The binder covered a patch of a WYL domain-containing protein where strands bearing aromatic and basic side chains met neighboring loops and helical segments. It was a 64-residue helical minibinder. All structures were computed, and every statement about binding rests on a prediction of interface quality rather than a measurement.

Target sequence: MNTITPQVRQTITQLCLAIQRRQVIRIRYNNKWRTVEPYLVGRHNDTDNPTLRAYYVDAPLEGQPPQRQHWRLFTIEKIEEVAQTTSTFRIRADYDPVDDNILQVDCRI

Starting binder sequence: QDLSAEQIDELYELVLERLKNGKNSTDDEFYAAIFEVLRSNGYSYSQDVIDELIRRLEARRAAQ

Predicted structure:
Amino acid sequence: MNTITPQVRQTITQLCLAIQRRQVIRIRYNNKWRTVEPYLVGRHNDTDNPTLRAYYVDAPLEGQPPQRQHWRLFTIEKIEEVAQTTSTFRIRADYDPVDDNILQVDCRI
Amino acid sequence: QDLSAEQIDELYELVLERLKNGKNSTDDEFYAAIFEVLRSNGYSYSQDVIDELIRRLEARRAAQ
Repeated sequence: MNTITPQVRQTITQLCLAIQRRQVIRIRYNNKWRTVEPYLVGRHNDTDNPTLRAYYVDAPLEGQPPQRQHWRLFTIEKIEEVAQTTSTFRIRADYDPVDDNILQVDCRI
Repeated sequence: QDLSAEQIDELYELVLERLKNGKNSTDDEFYAAIFEVLRSNGYSYSQDVIDELIRRLEARRAAQ
């Protein structure tokens, strides 16, 4: 049972605007600011929770290939804040717009 | 929504198994072990799961 609060709905709107504008954003998630390129908002296929697929630009990583390790899922309810940046991004060649982990897409690249 | 507590416990044990000596492991070694375990077992890269595993590994290292 996944109730969408007004705060989560506002976050979805903010993320979808950033997706449409191809804006780099910062999100605070588990009390840490992270720089992400947002690609897709929808419902997670297992939990039905609002979920963001994003490329986590400044992820701490180890090993190869790093492209795989950047593509993260974020539970939108756990996004504490969204901050805009002045940067835009180009769509990454390895983006999979189907994304088998997310159903009921609200917005996408 | 999330993996169950039991599923996270199982992933954590697998990560510990890959870390030969976890109490002297660096942060980079933590991430390498986590990503390999997630990849090998077909898990998506949920930031919730990654953050929880990191928190547990950090707590273990701090304890000794």

From binder helix 2, Asp28 lay against target Glu62, Tyr31 against Pro60, and Phe35 against Leu61, Gln69 and Arg72. Binder Tyr45, in the following loop, and Gln47, in helix 3, formed main-chain hydrogen bonds with target Leu73. Further along helix 3, Asp48 and Asp51 made salt bridges with target Lys78 and Arg34. Each variant carried swaps in the binder and was compared with the parent sequence, the best design up to that point.

Gln47Val was strongly disfavored by the calculation. The glutamine had nestled among target Tyr29, Arg34, Tyr56 and Phe74 and hydrogen-bonded to Arg72, whereas the variant could not be placed reliably. A short, branched, nonpolar valine probably supplied neither the reach nor the polar tip this site needed.

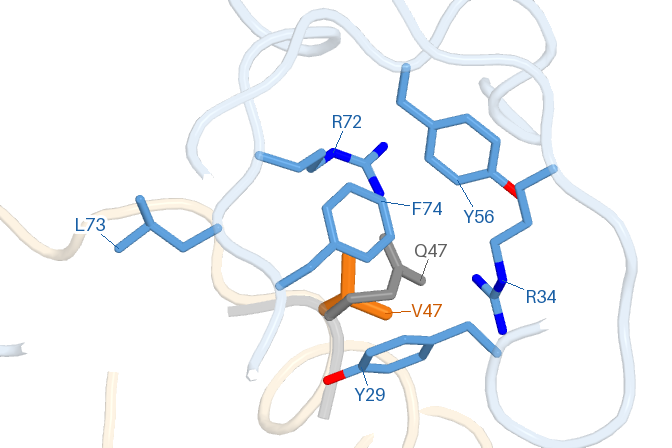
Gln47Val is shown with the old side chain in gray, the new one in orange and target residues, including Tyr29, Arg72 and Phe74, in blue. Only one of the repeated predictions is pictured each time, with dashes for its possible hydrogen bonds; the text follows the consensus of the predictions, so the two can differ.

Phe35Met/Ser44Pro/Ser46Gln was predicted to destabilize the complex greatly, and its binding mode was uncertain. Binder Phe35 had rested on target Leu61, Gln69 and Arg72, while the loop serines only grazed Leu73. Losing the ring or constraining the loop with proline may have contributed.

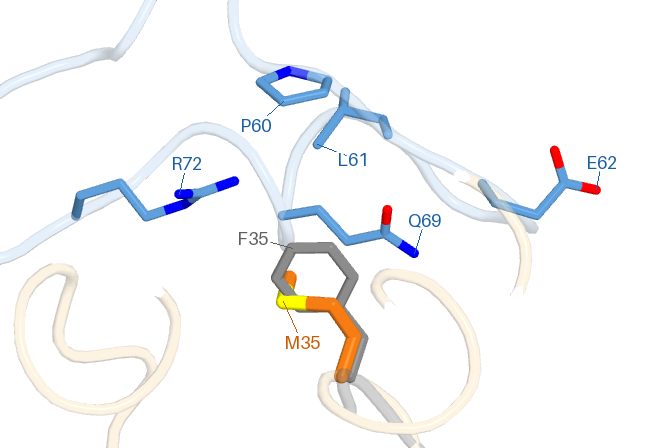
Phe35Met is overlaid on the parent pose beside target Leu61, Gln69 and Arg72.

Gln1Lys/Tyr31Phe/Arg39Met was much less likely to bind, by the model. Binder Tyr31, which had leaned on target Pro60, lost only its hydroxyl, and the other replaced residues had merely brushed target Thr75 and Gln69. No dependable pose emerged, and the old contacts offered little explanation.

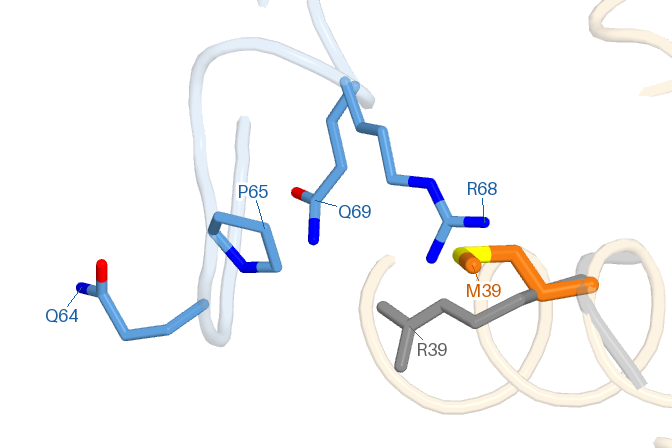
Arg39Met is superimposed on the parent pose near target Arg68 and Gln69.

Gln1Ala/Ala32Gly/Tyr45Asn was heavily disfavored by the calculation, which found no convincing placement. The swaps removed the ring that had lain along target Arg68 and Gln69 and put a flexible glycine into binder helix 2, but their effects could not be separated.

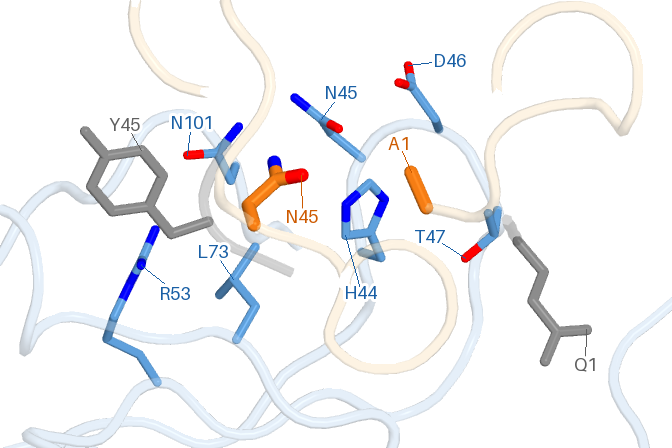
Tyr45Asn and Gln1Ala appear on the parent pose with target His44, Arg53 and Leu73.

With Phe35Asp/Ser46Leu/Gln47Glu, the design was less likely to bind, by the model. Binder Asp35 formed a salt bridge with target Arg68, Leu46 met His44 and Leu73, and Glu47 paired with Arg34 and Arg72. However, position 35 lost its packing on target Leu61 and Arg72, and position 47 lost Tyr56. The new charge pairs may not have repaid the lost packing and the cost of stripping water from carboxylates.

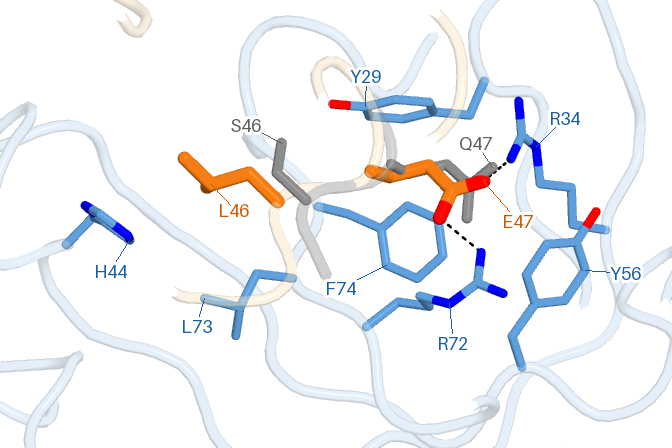
Gln47Glu and Ser46Leu are shown with target Arg34, His44, Arg72 and Leu73.

Asp28Arg was predicted to destabilize the complex severely. The aspartate had sat close to the like charge of target Glu62, so arginine might have seemed complementary, yet the variant had no reliable pose. The contacts did not explain this result.

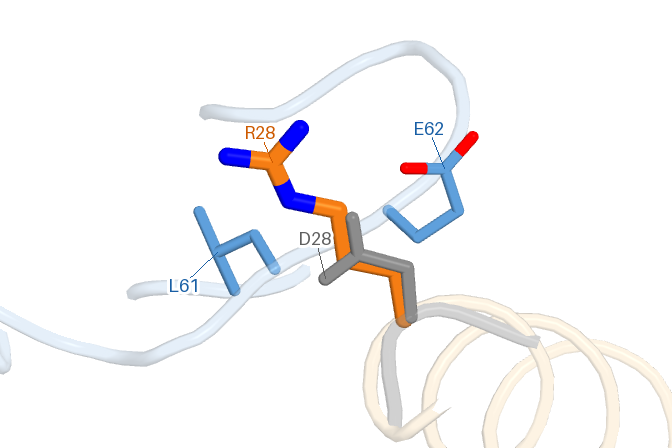
Asp28Arg is overlaid on the parent pose beside target Leu61 and Glu62.

For Arg39Phe/Ser46Leu/Asp48Glu, the model made binding far less likely and left the placement unresolved. Of the replaced residues, only Asp48 had been closely engaged, hydrogen-bonding to target Tyr29 and Thr75 and pairing with Lys78. Glutamate kept the charge, but its extra length may have disturbed that network.

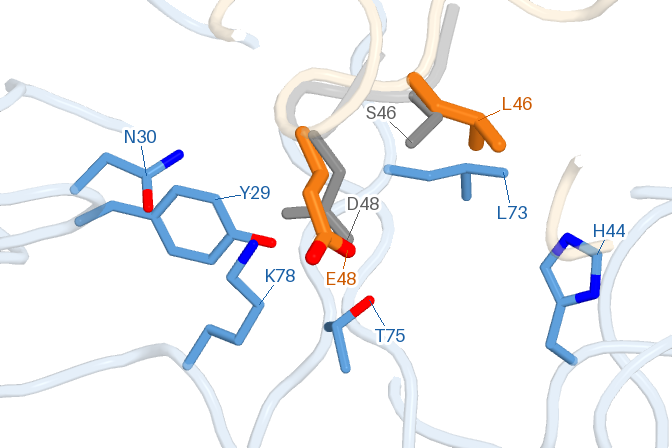
Asp48Glu and Ser46Leu appear on the parent pose with target Tyr29, Leu73, Thr75 and Lys78.

Lys20Gly/Arg39Ile was strongly disfavored by the calculation. Binder Lys20, in a loop, had made no lasting contact, and Arg39, in helix 2, had only skimmed target Gln69. Neither contact pattern accounted for the loss of a defined pose.

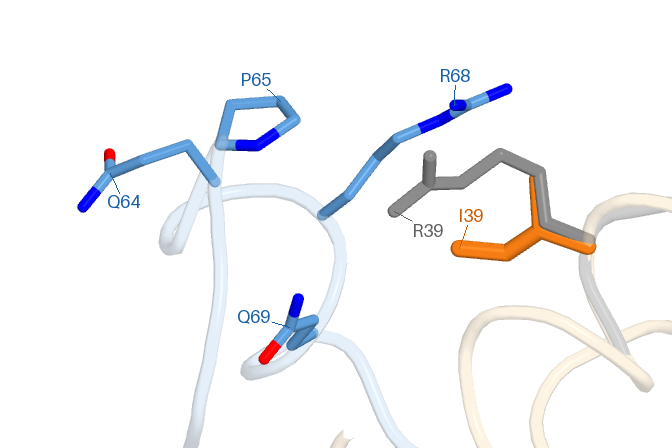
Arg39Ile is superimposed on the parent pose near target Arg68 and Gln69.

Gln1Ile left the design much less likely to bind, by the model, with no trustworthy placement. The binder's first residue had scarcely reached target Thr75, so the effect was unexplained. It did caution against blaming only the interface swaps in earlier variants that also replaced Gln1.

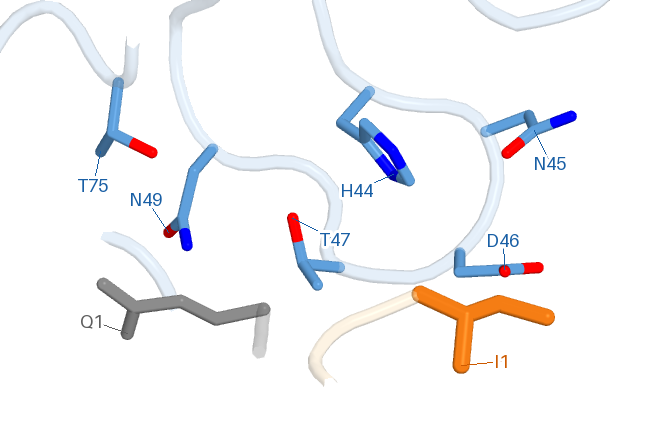
Gln1Ile is overlaid on the parent pose near target His44, Thr47 and Thr75.

Ser46Thr/Asp48Asn was predicted to destabilize the complex sharply, and no clear binding mode remained. Neutral asparagine could not preserve the salt bridge to target Lys78, a plausible cause, although the branched threonine in the binder loop may also have mattered.

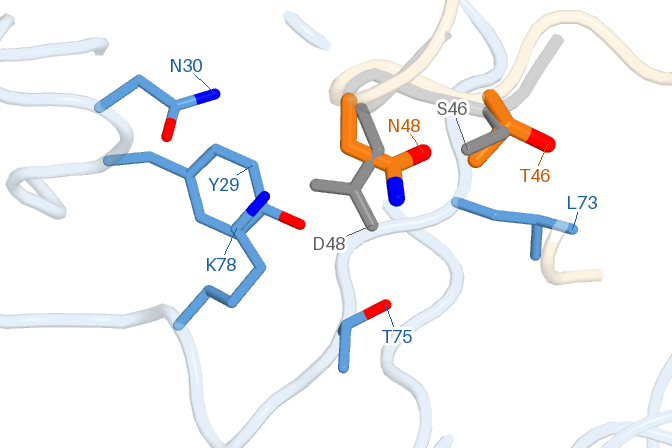
Asp48Asn and Ser46Thr appear on the parent pose with target Tyr29, Leu73 and Lys78.

Phe35Tyr/Tyr45Lys/Asp48Glu was disfavored by a wide margin in the calculation and could not be positioned with confidence. The swaps added a hydroxyl to a packed ring, put a positive charge where the binder had touched target Arg68, and again lengthened the acid facing Lys78. Any of these could have been costly.

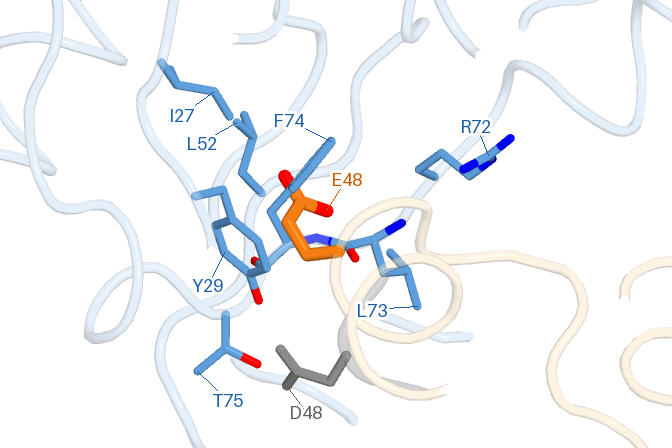
Asp48Glu is superimposed on the parent pose beside target Tyr29, Phe74 and Thr75.

Tyr45Glu was favored by the calculation and became the parent sequence. The tyrosine had lain against target Arg68 and Gln69. Glutamate instead formed a salt bridge with target Arg53 and rested on Arg72, keeping the main-chain bond to Leu73, which suggested that an acid suited this arginine-rich area. Elsewhere, binder Gln1 and Tyr31 gained contact with target His44 and Leu61, and binder Asp28 hydrogen-bonded to the backbone of target Glu62.

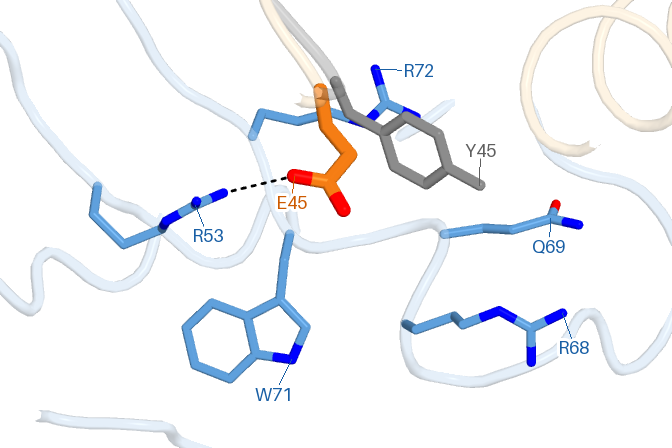
Tyr45Glu is shown with target Arg53, Arg68, Gln69 and Arg72.

Asp2Tyr/Glu45Tyr/Ser46Tyr was predicted to stabilize the complex and was carried forward. Where binder Asp2 had touched target Thr47, Tyr2 lay against His44 and Thr75 and hydrogen-bonded to Thr51 and Thr75. Binder Tyr46, replacing a barely engaged serine, covered target His44 and Leu73 and hydrogen-bonded to His44 and Asn101. Binder Ser44 also gained a hydrogen bond to Asn101. Restoring Tyr45 gave up the salt bridge to target Arg53, so the new rings and polar contacts around His44 probably outweighed that loss together.

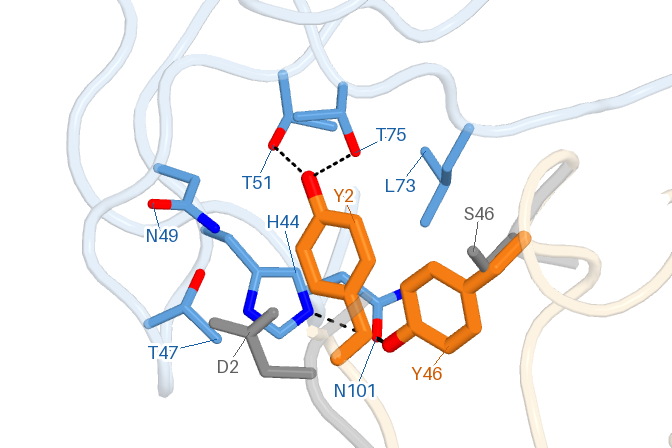
Asp2Tyr and Ser46Tyr are shown with target His44, Thr51, Leu73, Thr75 and Asn101.

Tyr31Val/Ser44Asn/Asp51Tyr was far less likely to bind, by the model. The replaced residues had engaged target Pro60, Asn101, Asn30 and Arg34. The binder now adopted a different pose, with Val31 against target Gln10, Thr13 and Gln14, while its Asn44 and Tyr51 made little or no contact. The shift suggested that the original site no longer fitted.

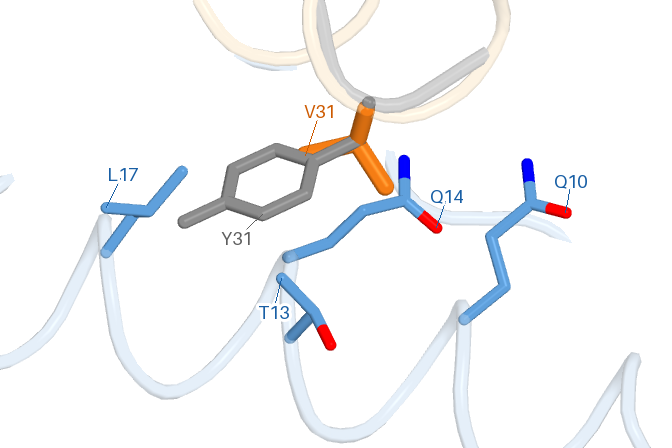
Tyr31Val is shown near target Gln10, Thr13, Gln14 and Leu17, with the parent binder laid onto the variant's pose.

Lys20Gly/Arg39Asp was favored by the calculation and became the parent sequence. Binder Arg39 had lacked a steady partner, whereas Asp39 formed a salt bridge with target Arg68, and binder Phe35 regained contact with target Leu61. Position 20 stayed out of the interface. Because Gly20 had also appeared in a disfavored variant, the charge reversal was the likelier cause, although neither swap was tested alone.

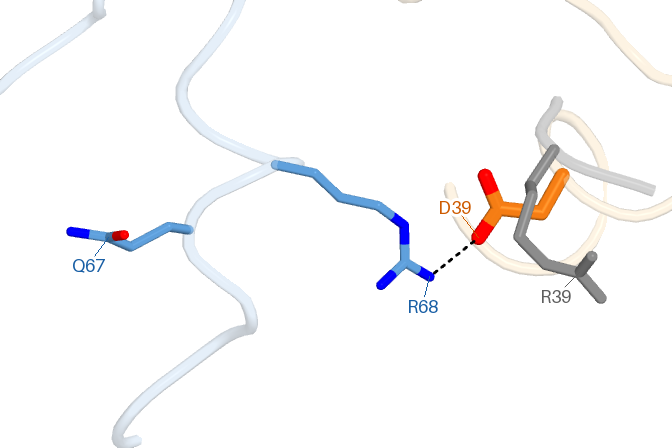
Arg39Asp is shown with target Gln67 and Arg68.

Asp51Tyr was predicted to destabilize the complex greatly. The aspartate had hydrogen-bonded to target Asn30 and paired with Arg34, and without it no reliable pose was found. A bulky neutral ring presumably could not replace those interactions, which may also explain the earlier variant containing this swap.

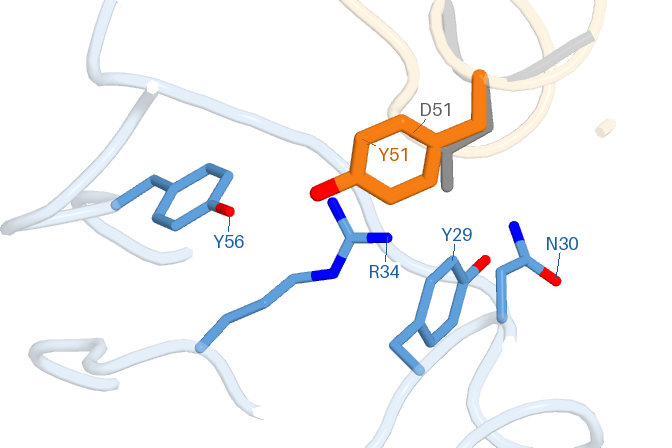
Asp51Tyr is overlaid on the parent pose beside target Asn30 and Arg34.

The best design overall carried Asp2Tyr/Lys20Gly/Arg39Asp/Ser46Tyr. It had a confidently predicted interface and was far more likely to bind, by the model, than the starting design.

Final binder sequence: QYLSAEQIDELYELVLERLGNGKNSTDDEFYAAIFEVLDSNGYSYYQDVIDELIRRLEARRAAQ

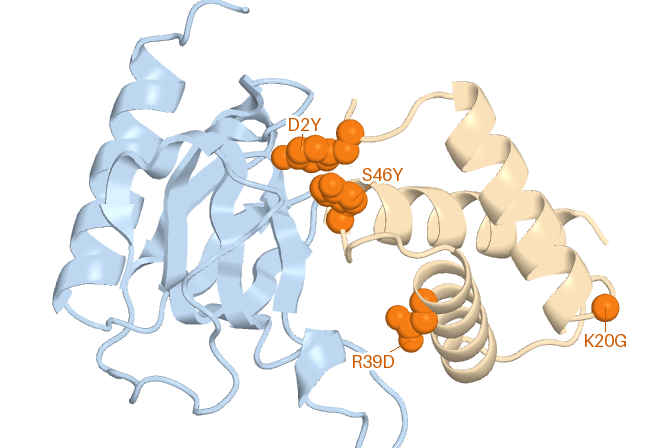
The final complex is shown with the target in pale blue, the binder in pale orange and side chains that differ from the start as orange spheres.

Against this target, the predictions favored a polar anchor in binder helix 3, with glutamine at 47 among target Tyr29, Tyr56 and Phe74, and aspartates at 48 and 51 facing Lys78 and Arg34. The favored designs added an aspartate at 39 opposite target Arg68, and tyrosines at 2 and 46 that combined packing with hydrogen bonds around target His44. They kept aromatic rings at 31 and 35 against target Pro60 and Leu61, though these positions were never varied alone. Binder position 45 held its main-chain bond to target Leu73 as either tyrosine or glutamate, with glutamate preferred in the direct comparison. The predictions argued against valine at 47, tyrosine at 51, arginine at 28 and isoleucine at 1, and, less directly, against lengthening or neutralizing Asp48.